# Tuning an antibody Fv against an Elizabethkingia GIY-YIG domain protein

The target is a GIY-YIG domain-containing protein from Elizabethkingia, possibly just one domain of it: MKLVSGIYIFYCSVTKDVFIDASVIVRQKIKHHIRMLKAGAHSNKELQDLYNTYGAATIHFEIVDRSEEQFHAEKLKEIQEELKAKKL

The starting Fv is: VH: QVQLQQSGPRLVRPSQTLSLTCAISGDSKGSLSVAWSWIRQSPSRGLEWLGRTYYKSSWQNDYAVSVKSRITVNPDTSRNQFTLQLNSVTPEDTALYYCARSYHLFMTLREFPFHYWGQGTLVTVSS VL: QSALTQPASVSGSPGQSITISCTGTSSNIGGNDYVNWYQQHPDKAPKVLLYENKPASSGVSSRFSGSKSGNTASLTISGLQAEDQADYHCSSYASGNTVVFGGGTKLTVL

A model of the two together, with the target as the first chain:
Amino acid sequence: MKLVSGIYIFYCSVTKDVFIDASVIVRQKIKHHIRMLKAGAHSNKELQDLYNTYGAATIHFEIVDRSEEQFHAEKLKEIQEELKAKKL
Amino acid sequence: QVQLQQSGPRLVRPSQTLSLTCAISGDSKGSLSVAWSWIRQSPSRGLEWLGRTYYKSSWQNDYAVSVKSRITVNPDTSRNQFTLQLNSVTPEDTALYYCARSYHLFMTLREFPFHYWGQGTLVTVSS
Amino acid sequence: QSALTQPASVSGSPGQSITISCTGTSSNIGGNDYVNWYQQHPDKAPKVLLYENKPASSGVSSRFSGSKSGNTASLTISGLQAEDQADYHCSSYASGNTVVFGGGTKLTVL
Repeated sequence: MKLVSGIYIFYCSVTKDVFIDASVIVRQKIKHHIRMLKAGAHSNKELQDLYNTYGAATIHFEIVDRSEEQFHAEKLKEIQEELKAKKL
Repeated sequence: QVQLQQSGPRLVRPSQTLSLTCAISGDSKGSLSVAWSWIRQSPSRGLEWLGRTYYKSSWQNDYAVSVKSRITVNPDTSRNQFTLQLNSVTPEDTALYYCARSYHLFMTLREFPFHYWGQGTLVTVSS
Repeated sequence: QSALTQPASVSGSPGQSITISCTGTSSNIGGNDYVNWYQQHPDKAPKVLLYENKPASSGVSSRFSGSKSGNTASLTISGLQAEDQADYHCSSYASGNTVVFGGGTKLTVL
């Protein structure tokens, strides 16, 4: 799997809640989050509750910015404010 | 920081095509899931969203019903710009025109605000 | 003829609270949880003020807040200050994947 560095989100289409993080291995992190949600073991309790309450079909993800690690902190802060996102 | 810089003629004759360009600078090349809009403002109608372009597998457009038959918004990725074309203008198209950027997330049915705006271009449609 | 209806003007004195209304239909405001609000000072582009009824960024004062009931959204400015004198615009997602704005409200601080 090709490595992608940047900023990604998970969001619920029902509540419109957005959760955001940065990674140098975004695709691998997304797969990990999905695995944990399916197992009922995700560390973000709010996201896990949304997944359990509204079902897997309501939880979506997107890569919203591609950037090198040195820019992650700045971009994460900016995009988190623009989207009113919660830390993932 | 993303910056939007507008250019284009300020006087257009009735029945002609109004054409404006919005140049994008800053860190916009890394940004995904964004839409590029044109919005105009007049004393009689206030702010009026005209349309947008965005990329989801291919370039897509959404247009306001009021101008849908006359409007085209095109990306120019080679020059990091996007353009407005409004055909068959009348004096009622006289307005201050803005370009703007917002997020446009897949599978969400909510409006994200326009956080970045161009400076505006006053276009007069007159004989 | 704006898709969303706002009062043409509102006035208040420093320190007071004021509210600006924005009324639409079920095909725009009524179909959304929130509306967006913009502040515009003379000769400037609009600046996003509220998103999801709260300040859109850390640069926007917490004196600005929003609410929505049915087809009507409201912007409330508490502790009114001279620099709040500006035009205020609401916007909403609308049917057909479109965006609509209100006609704008001029706020005068007396």

The site has two parts. Target strands present Ile9, Tyr11, Lys16 and the stretch from His60 to Arg66, mainly to CDR-H1 and CDR-H3. A target helix presents Lys75, Glu78, Ile79, Glu82 and Leu83 to VH, while VL sits at its end, near Lys84.

Binder residues carry a VH or VL label, and numbering is sequential along each chain. All structures and binding outcomes here are computed, and none has been measured. Each round mutates the baseline, meaning the best design so far.

## 1. VH S33V

VH Ser33 in CDR-H1 hydrogen bonds to target Glu62. With valine, predicted binding is essentially unchanged, so serine stays. Valine rests against Glu62 and Val64, and that packing may offset the lost hydrogen bond.

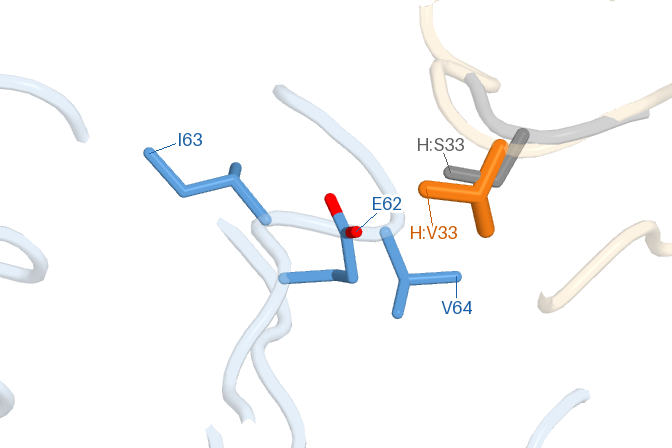
VH S33V, with the old side chain in gray, the new one in orange and target Glu62, Ile63 and Val64 in blue. Here and below, any dashes link polar atoms that lie close in one sampled model; some don't hold up in repeat predictions, and the text doesn't count them.

## 2. VH F106L

VH Phe106 in CDR-H3 uses its backbone to hydrogen bond with target Tyr11 and Glu62. Leucine is predicted to boost binding and joins the baseline.

It keeps the Glu62 bond and packs against that residue, while VH Leu105 and VH Met107 pick up contacts with Tyr11. The VH Lys56 salt bridge to Glu62 and the VH Tyr116 bond to Glu82 disappear. A smaller side chain may let the loop settle well enough to outweigh those losses.

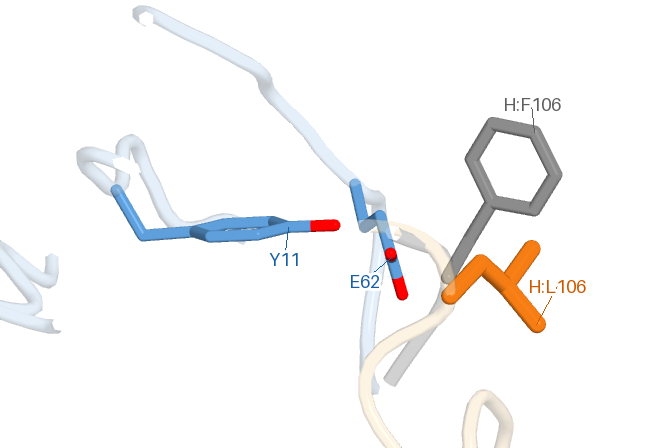
VH F106L beside target Tyr11 and Glu62.

## 3. VH S33K

Lysine replaces VH Ser33, the hydrogen bond partner of target Glu62. Predicted binding is reduced, and the mutation is dropped. Lysine touches Glu62 without forming a salt bridge, VH Leu106 loses its bond to Glu62, and VH Leu105 leaves Tyr11. The long side chain probably crowds CDR-H3.

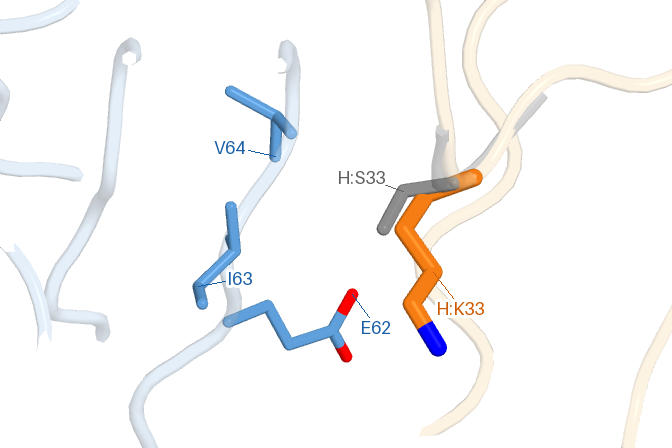
VH S33K with target Glu62, Ile63 and Val64.

## 4. VH L32S

VH Leu32 lies against target Ile63, Val64 and Arg66, and its backbone pairs with that of Val64. Serine is predicted to diminish binding, so leucine remains.

Serine preserves the pairing and bonds to the Ile63 backbone, and VH Lys56 regains its salt bridge. However, the leucine's packing goes, along with CDR-H3 backbone bonds to Glu62 and Tyr11. The polar gains apparently cannot compensate.

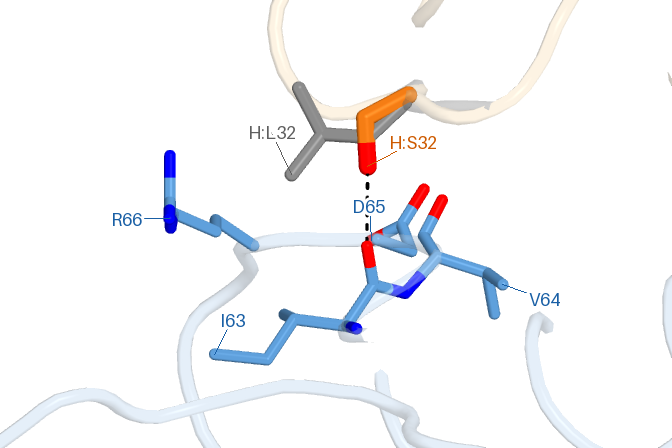
VH L32S along the target strand from Ile63 to Arg66.

## 5. VH R110Y

VH Arg110 in CDR-H3 leans on target Lys16 and hydrogen bonds to its backbone. Tyrosine leaves predicted binding about the same and is not adopted. It retains only the packing, which suggests that the hydrogen bond is dispensable.

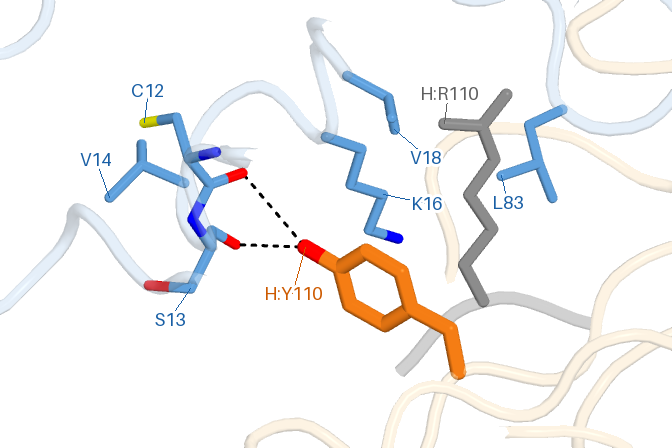
VH R110Y near target Ser13, Lys16, Val18 and Leu83.

## 6. VH L105H

VH Leu105 in CDR-H3 covers target Ile9 and Tyr11. Predicted binding is sharply reduced with histidine, and the baseline stands. The variant cannot be placed reliably on the target, so its contacts are unknown. A polar ring plausibly suits this hydrophobic patch poorly.

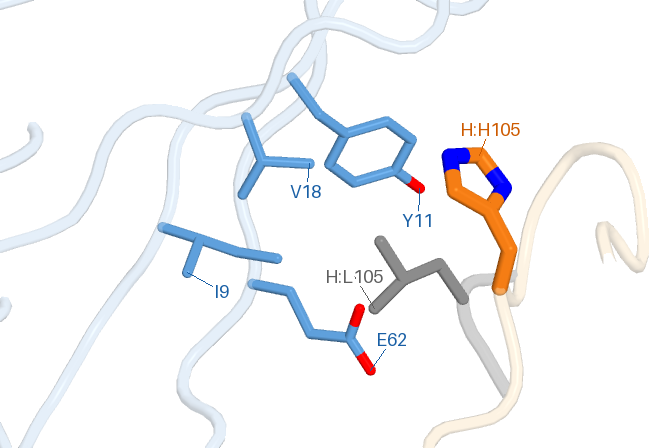
VH L105H with target Ile9, Tyr11, Val18 and Glu62.

## 7. VH Y116R

VH Tyr116, at the end of CDR-H3, hydrogen bonds to target Glu78. With arginine, predicted binding is improved, and this becomes the baseline.

Arginine forms salt bridges with Glu78 and Glu82, one helical turn apart. VH Tyr103 also gains a hydrogen bond to Glu82, and VH Ser33 meets Val64. Matching the charge of this acidic face is the likely benefit.

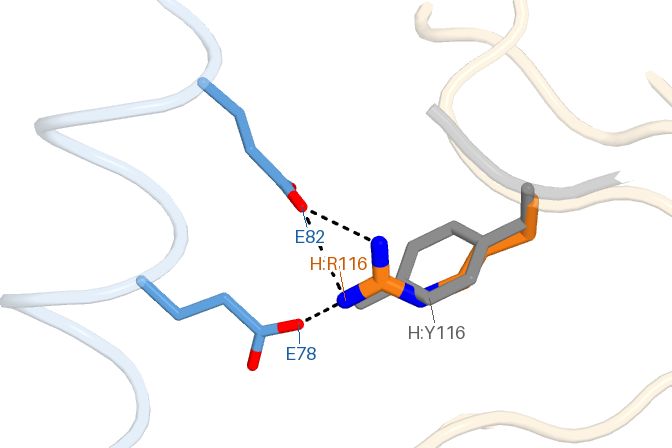
VH Y116R facing target Glu78 and Glu82.

## 8. VH L32V

This mutation shortens VH Leu32, which spans target Ile63, Val64 and Arg66. It is predicted to diminish binding greatly and is discarded. Valine holds the backbone pairing and still touches Val64 and Arg66, but misses Ile63. Reach and shape therefore seem to matter beyond hydrophobicity alone.

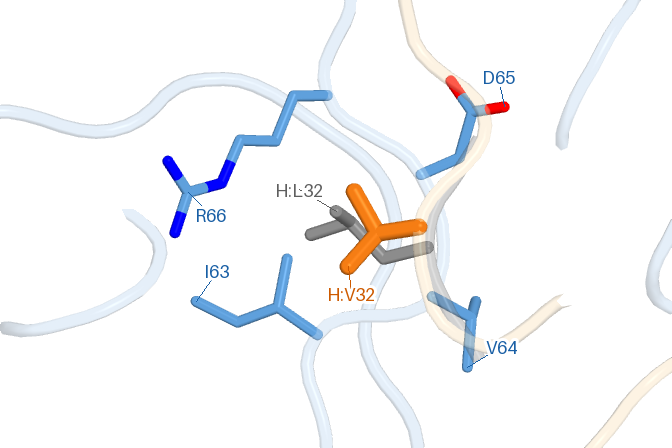
VH L32V beside target Ile63, Val64, Asp65 and Arg66.

## 9. VH R101F

VH Arg101 in CDR-H3 only grazes target Glu82 in this baseline. Phenylalanine reduces predicted binding, so arginine is kept. The ring finds no lasting partner, and VH Leu105 loses a contact with Glu62, although VH Arg110 gains a bond to the Leu83 backbone. Removing positive charge near the acidic helix may be the cost.

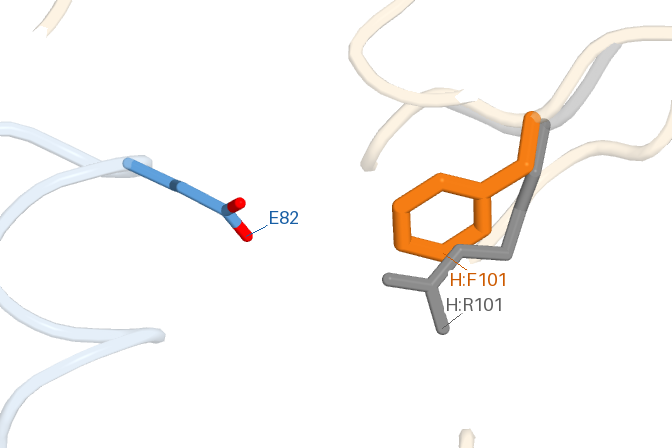
VH R101F near target Glu82.

## 10. VH L106Y

VH Leu106 engages target Glu62 through packing and a backbone hydrogen bond. Predicted binding falls steeply with tyrosine, and leucine stays. Tyrosine makes only glancing contact with Tyr11 and Glu62, while VH Ser33 loses Val64 and VH Leu105 loses Glu62. Together with round 2, this suggests that aromatic rings fit badly here.

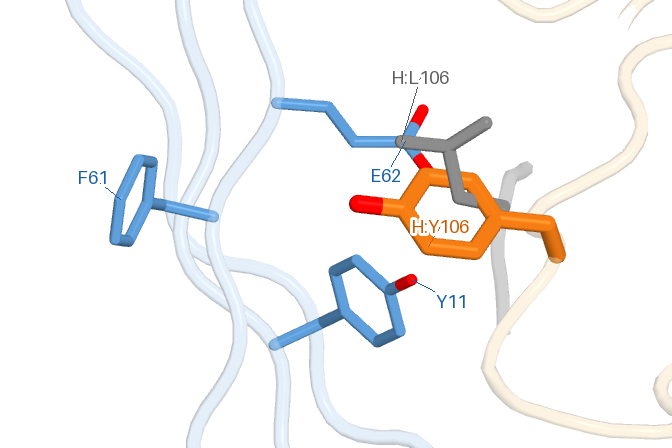
VH L106Y with target Tyr11, Phe61 and Glu62.

## 11. VL S57T

VL Ser57 in CDR-L2 sits against target Glu81. Predicted binding is effectively unchanged by threonine, which is not carried forward. The Glu81 contact fades and VH Leu105 loses Glu62, so neither contact seems decisive alone.

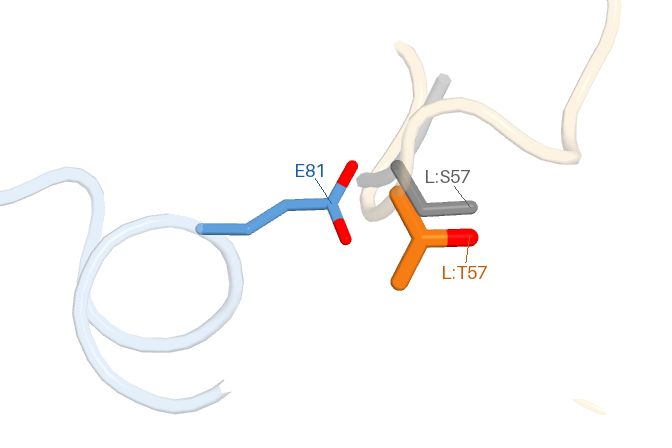
VL S57T next to target Glu81.

## 12. VH M107K

VH Met107 lies across target Tyr11 and His60, with a backbone hydrogen bond to Tyr11. Lysine makes no clear difference to predicted binding, so methionine remains. The same contacts persist, probably because lysine's hydrocarbon stem can stand in for methionine.

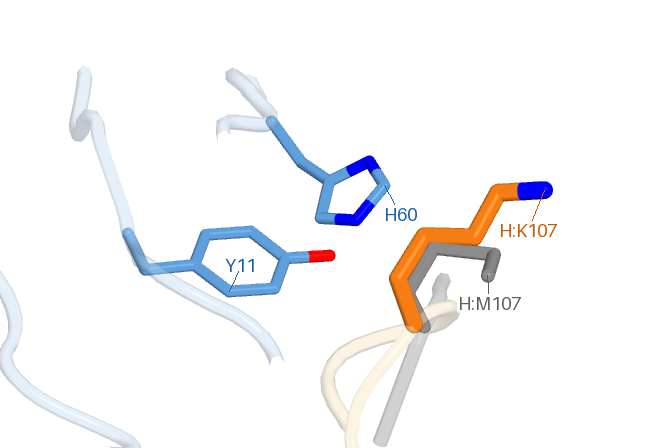
VH M107K beside target Tyr11 and His60.

## 13. VH L105K

VH Leu105 now contacts target Ile9, Tyr11 and Glu62. Lysine is predicted to diminish binding severely and is rejected. As with histidine, no trustworthy bound arrangement emerges. Burying a charge against Ile9 and Tyr11 likely costs more than nearby Glu62 could repay.

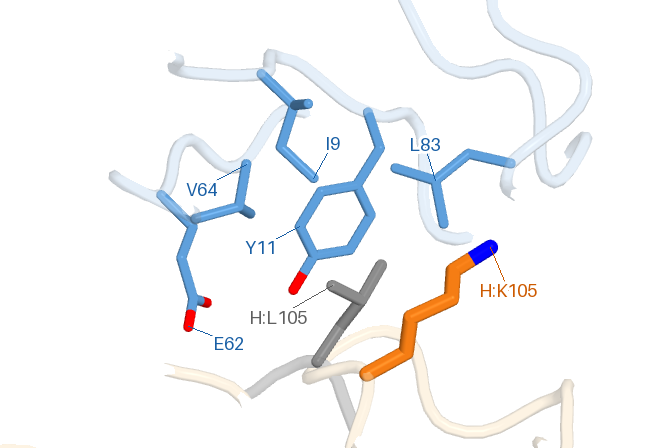
VH L105K among target Ile9, Tyr11, Glu62, Val64 and Leu83.

## 14. VH R110L

Leucine replaces VH Arg110, which packs and hydrogen bonds at target Lys16. Predicted binding is reduced, leaving the baseline as it is.

Leucine has no stable contact with the target. VH Tyr103 loses its bond to Glu82, though VH Arg101 gains a salt bridge to Glu78. Since tyrosine is tolerated here, the requirement may be a side chain that reaches Lys16.

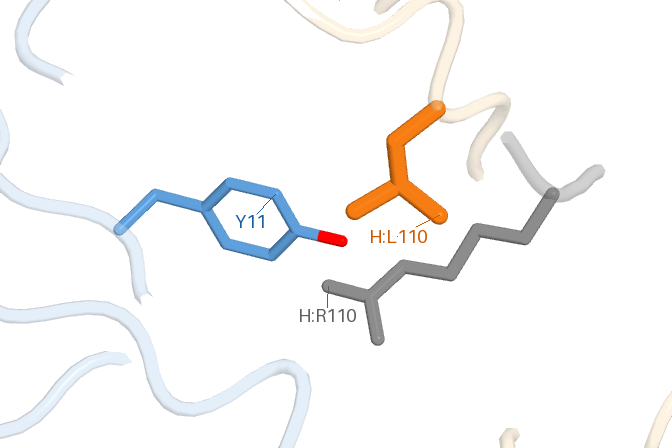
VH R110L with target Tyr11, the old binder overlaid on the new pose.

## 15. VH S31F

VH Ser31 in CDR-H1 just brushes target Val64 and Asp65. With phenylalanine, predicted binding is greatly reduced, so serine is retained. The ring packs against Asp65 and Ile79, and VH Leu105 loses Glu62. These contacts do not explain so large a drop, though the added bulk might strain the loop.

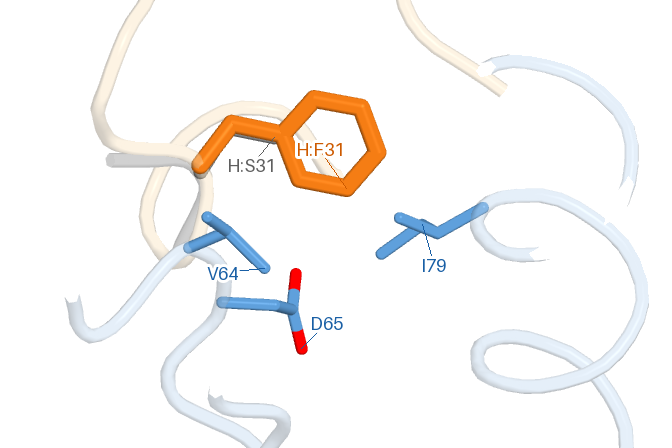
VH S31F near target Val64, Asp65 and Ile79.

## 16. VH L109G

VH Leu109 in CDR-H3 has only marginal contact with target Lys16. Glycine is predicted to boost binding and enters the baseline.

Glycine itself makes no persistent contact, but VH Met107 gains a backbone hydrogen bond to Glu62 and VH Thr108 reaches His60. Its backbone freedom may help these neighbors lie closer to the strands.

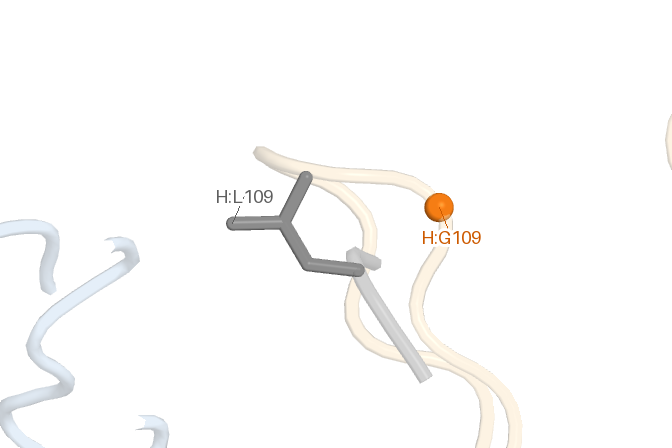
VH L109G, with the old binder overlaid on the new pose and no target residue near enough to draw.

## 17. VH L32D

Aspartate replaces VH Leu32 against target Ile63, Val64 and Arg66. Predicted binding is strongly reduced, and leucine stays.

Aspartate keeps the Val64 and Arg66 contacts and adds a salt bridge to Arg66, while VH Ser31 bonds to Asp65. But the Ile63 packing is lost, and VH Asp27 loses its packing against Lys75 and sits near the like-charged Asp65. Lost hydrophobic contact and repulsion probably outweigh the new bonds.

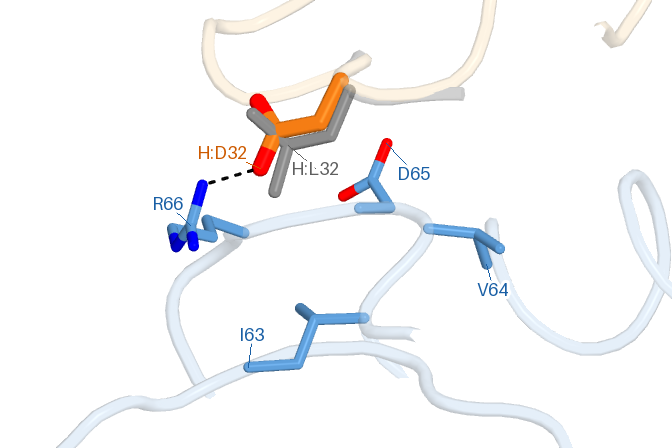
VH L32D with target Ile63, Val64, Asp65 and Arg66.

## What this target wants from a binder

The best design combines VH F106L, VH L109G and VH Y116R. Its predicted binding is greatly improved over the start, and its interface is modelled with confidence.

Its sequence is: VH: QVQLQQSGPRLVRPSQTLSLTCAISGDSKGSLSVAWSWIRQSPSRGLEWLGRTYYKSSWQNDYAVSVKSRITVNPDTSRNQFTLQLNSVTPEDTALYYCARSYHLLMTGREFPFHRWGQGTLVTVSS VL: QSALTQPASVSGSPGQSITISCTGTSSNIGGNDYVNWYQQHPDKAPKVLLYENKPASSGVSSRFSGSKSGNTASLTISGLQAEDQADYHCSSYASGNTVVFGGGTKLTVL

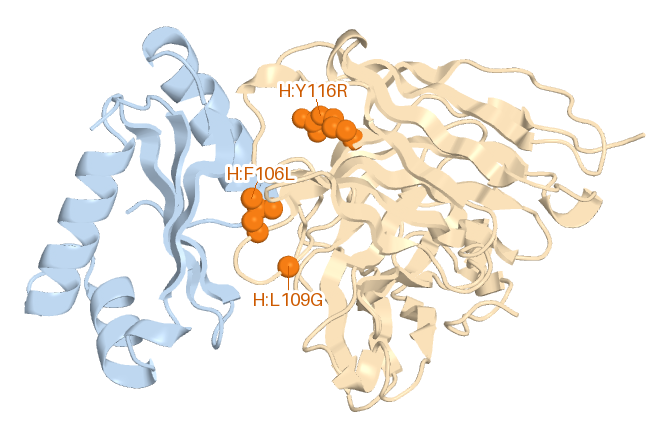
The final complex, with the target in pale blue, the binder in pale orange and the side chains that differ from the start as orange spheres.

On the target strands, the predictions favor well-fitted aliphatic side chains: VH Leu32 against Ile63, Val64 and Arg66, and VH Leu105 over Ile9 and Tyr11. Backbone hydrogen bonds to Glu62, Val64 and Arg66 support them. Leucine at VH 106 and glycine at VH 109 are also preferred, apparently because they help CDR-H3 settle.

On the target helix, the predictions favor positive charge, with VH Arg116 bridging Glu78 and Glu82 and VH Arg101 retained. VH Tyr103 and VH Phe112 cover Leu83 and VL meets Glu81 and Lys84, though those two aromatics are untested. There is some latitude elsewhere: valine at VH 33, lysine at VH 107, tyrosine at VH 110 and threonine at VL 57 are each tolerated.

The predictions argue against shorter or polar residues at VH 32, histidine or lysine at VH 105, aromatics at VH 31, 101 and 106, lysine at VH 33 and leucine at VH 110. In these models, an opposite charge nearby is a poor reason to give up a well-packed leucine.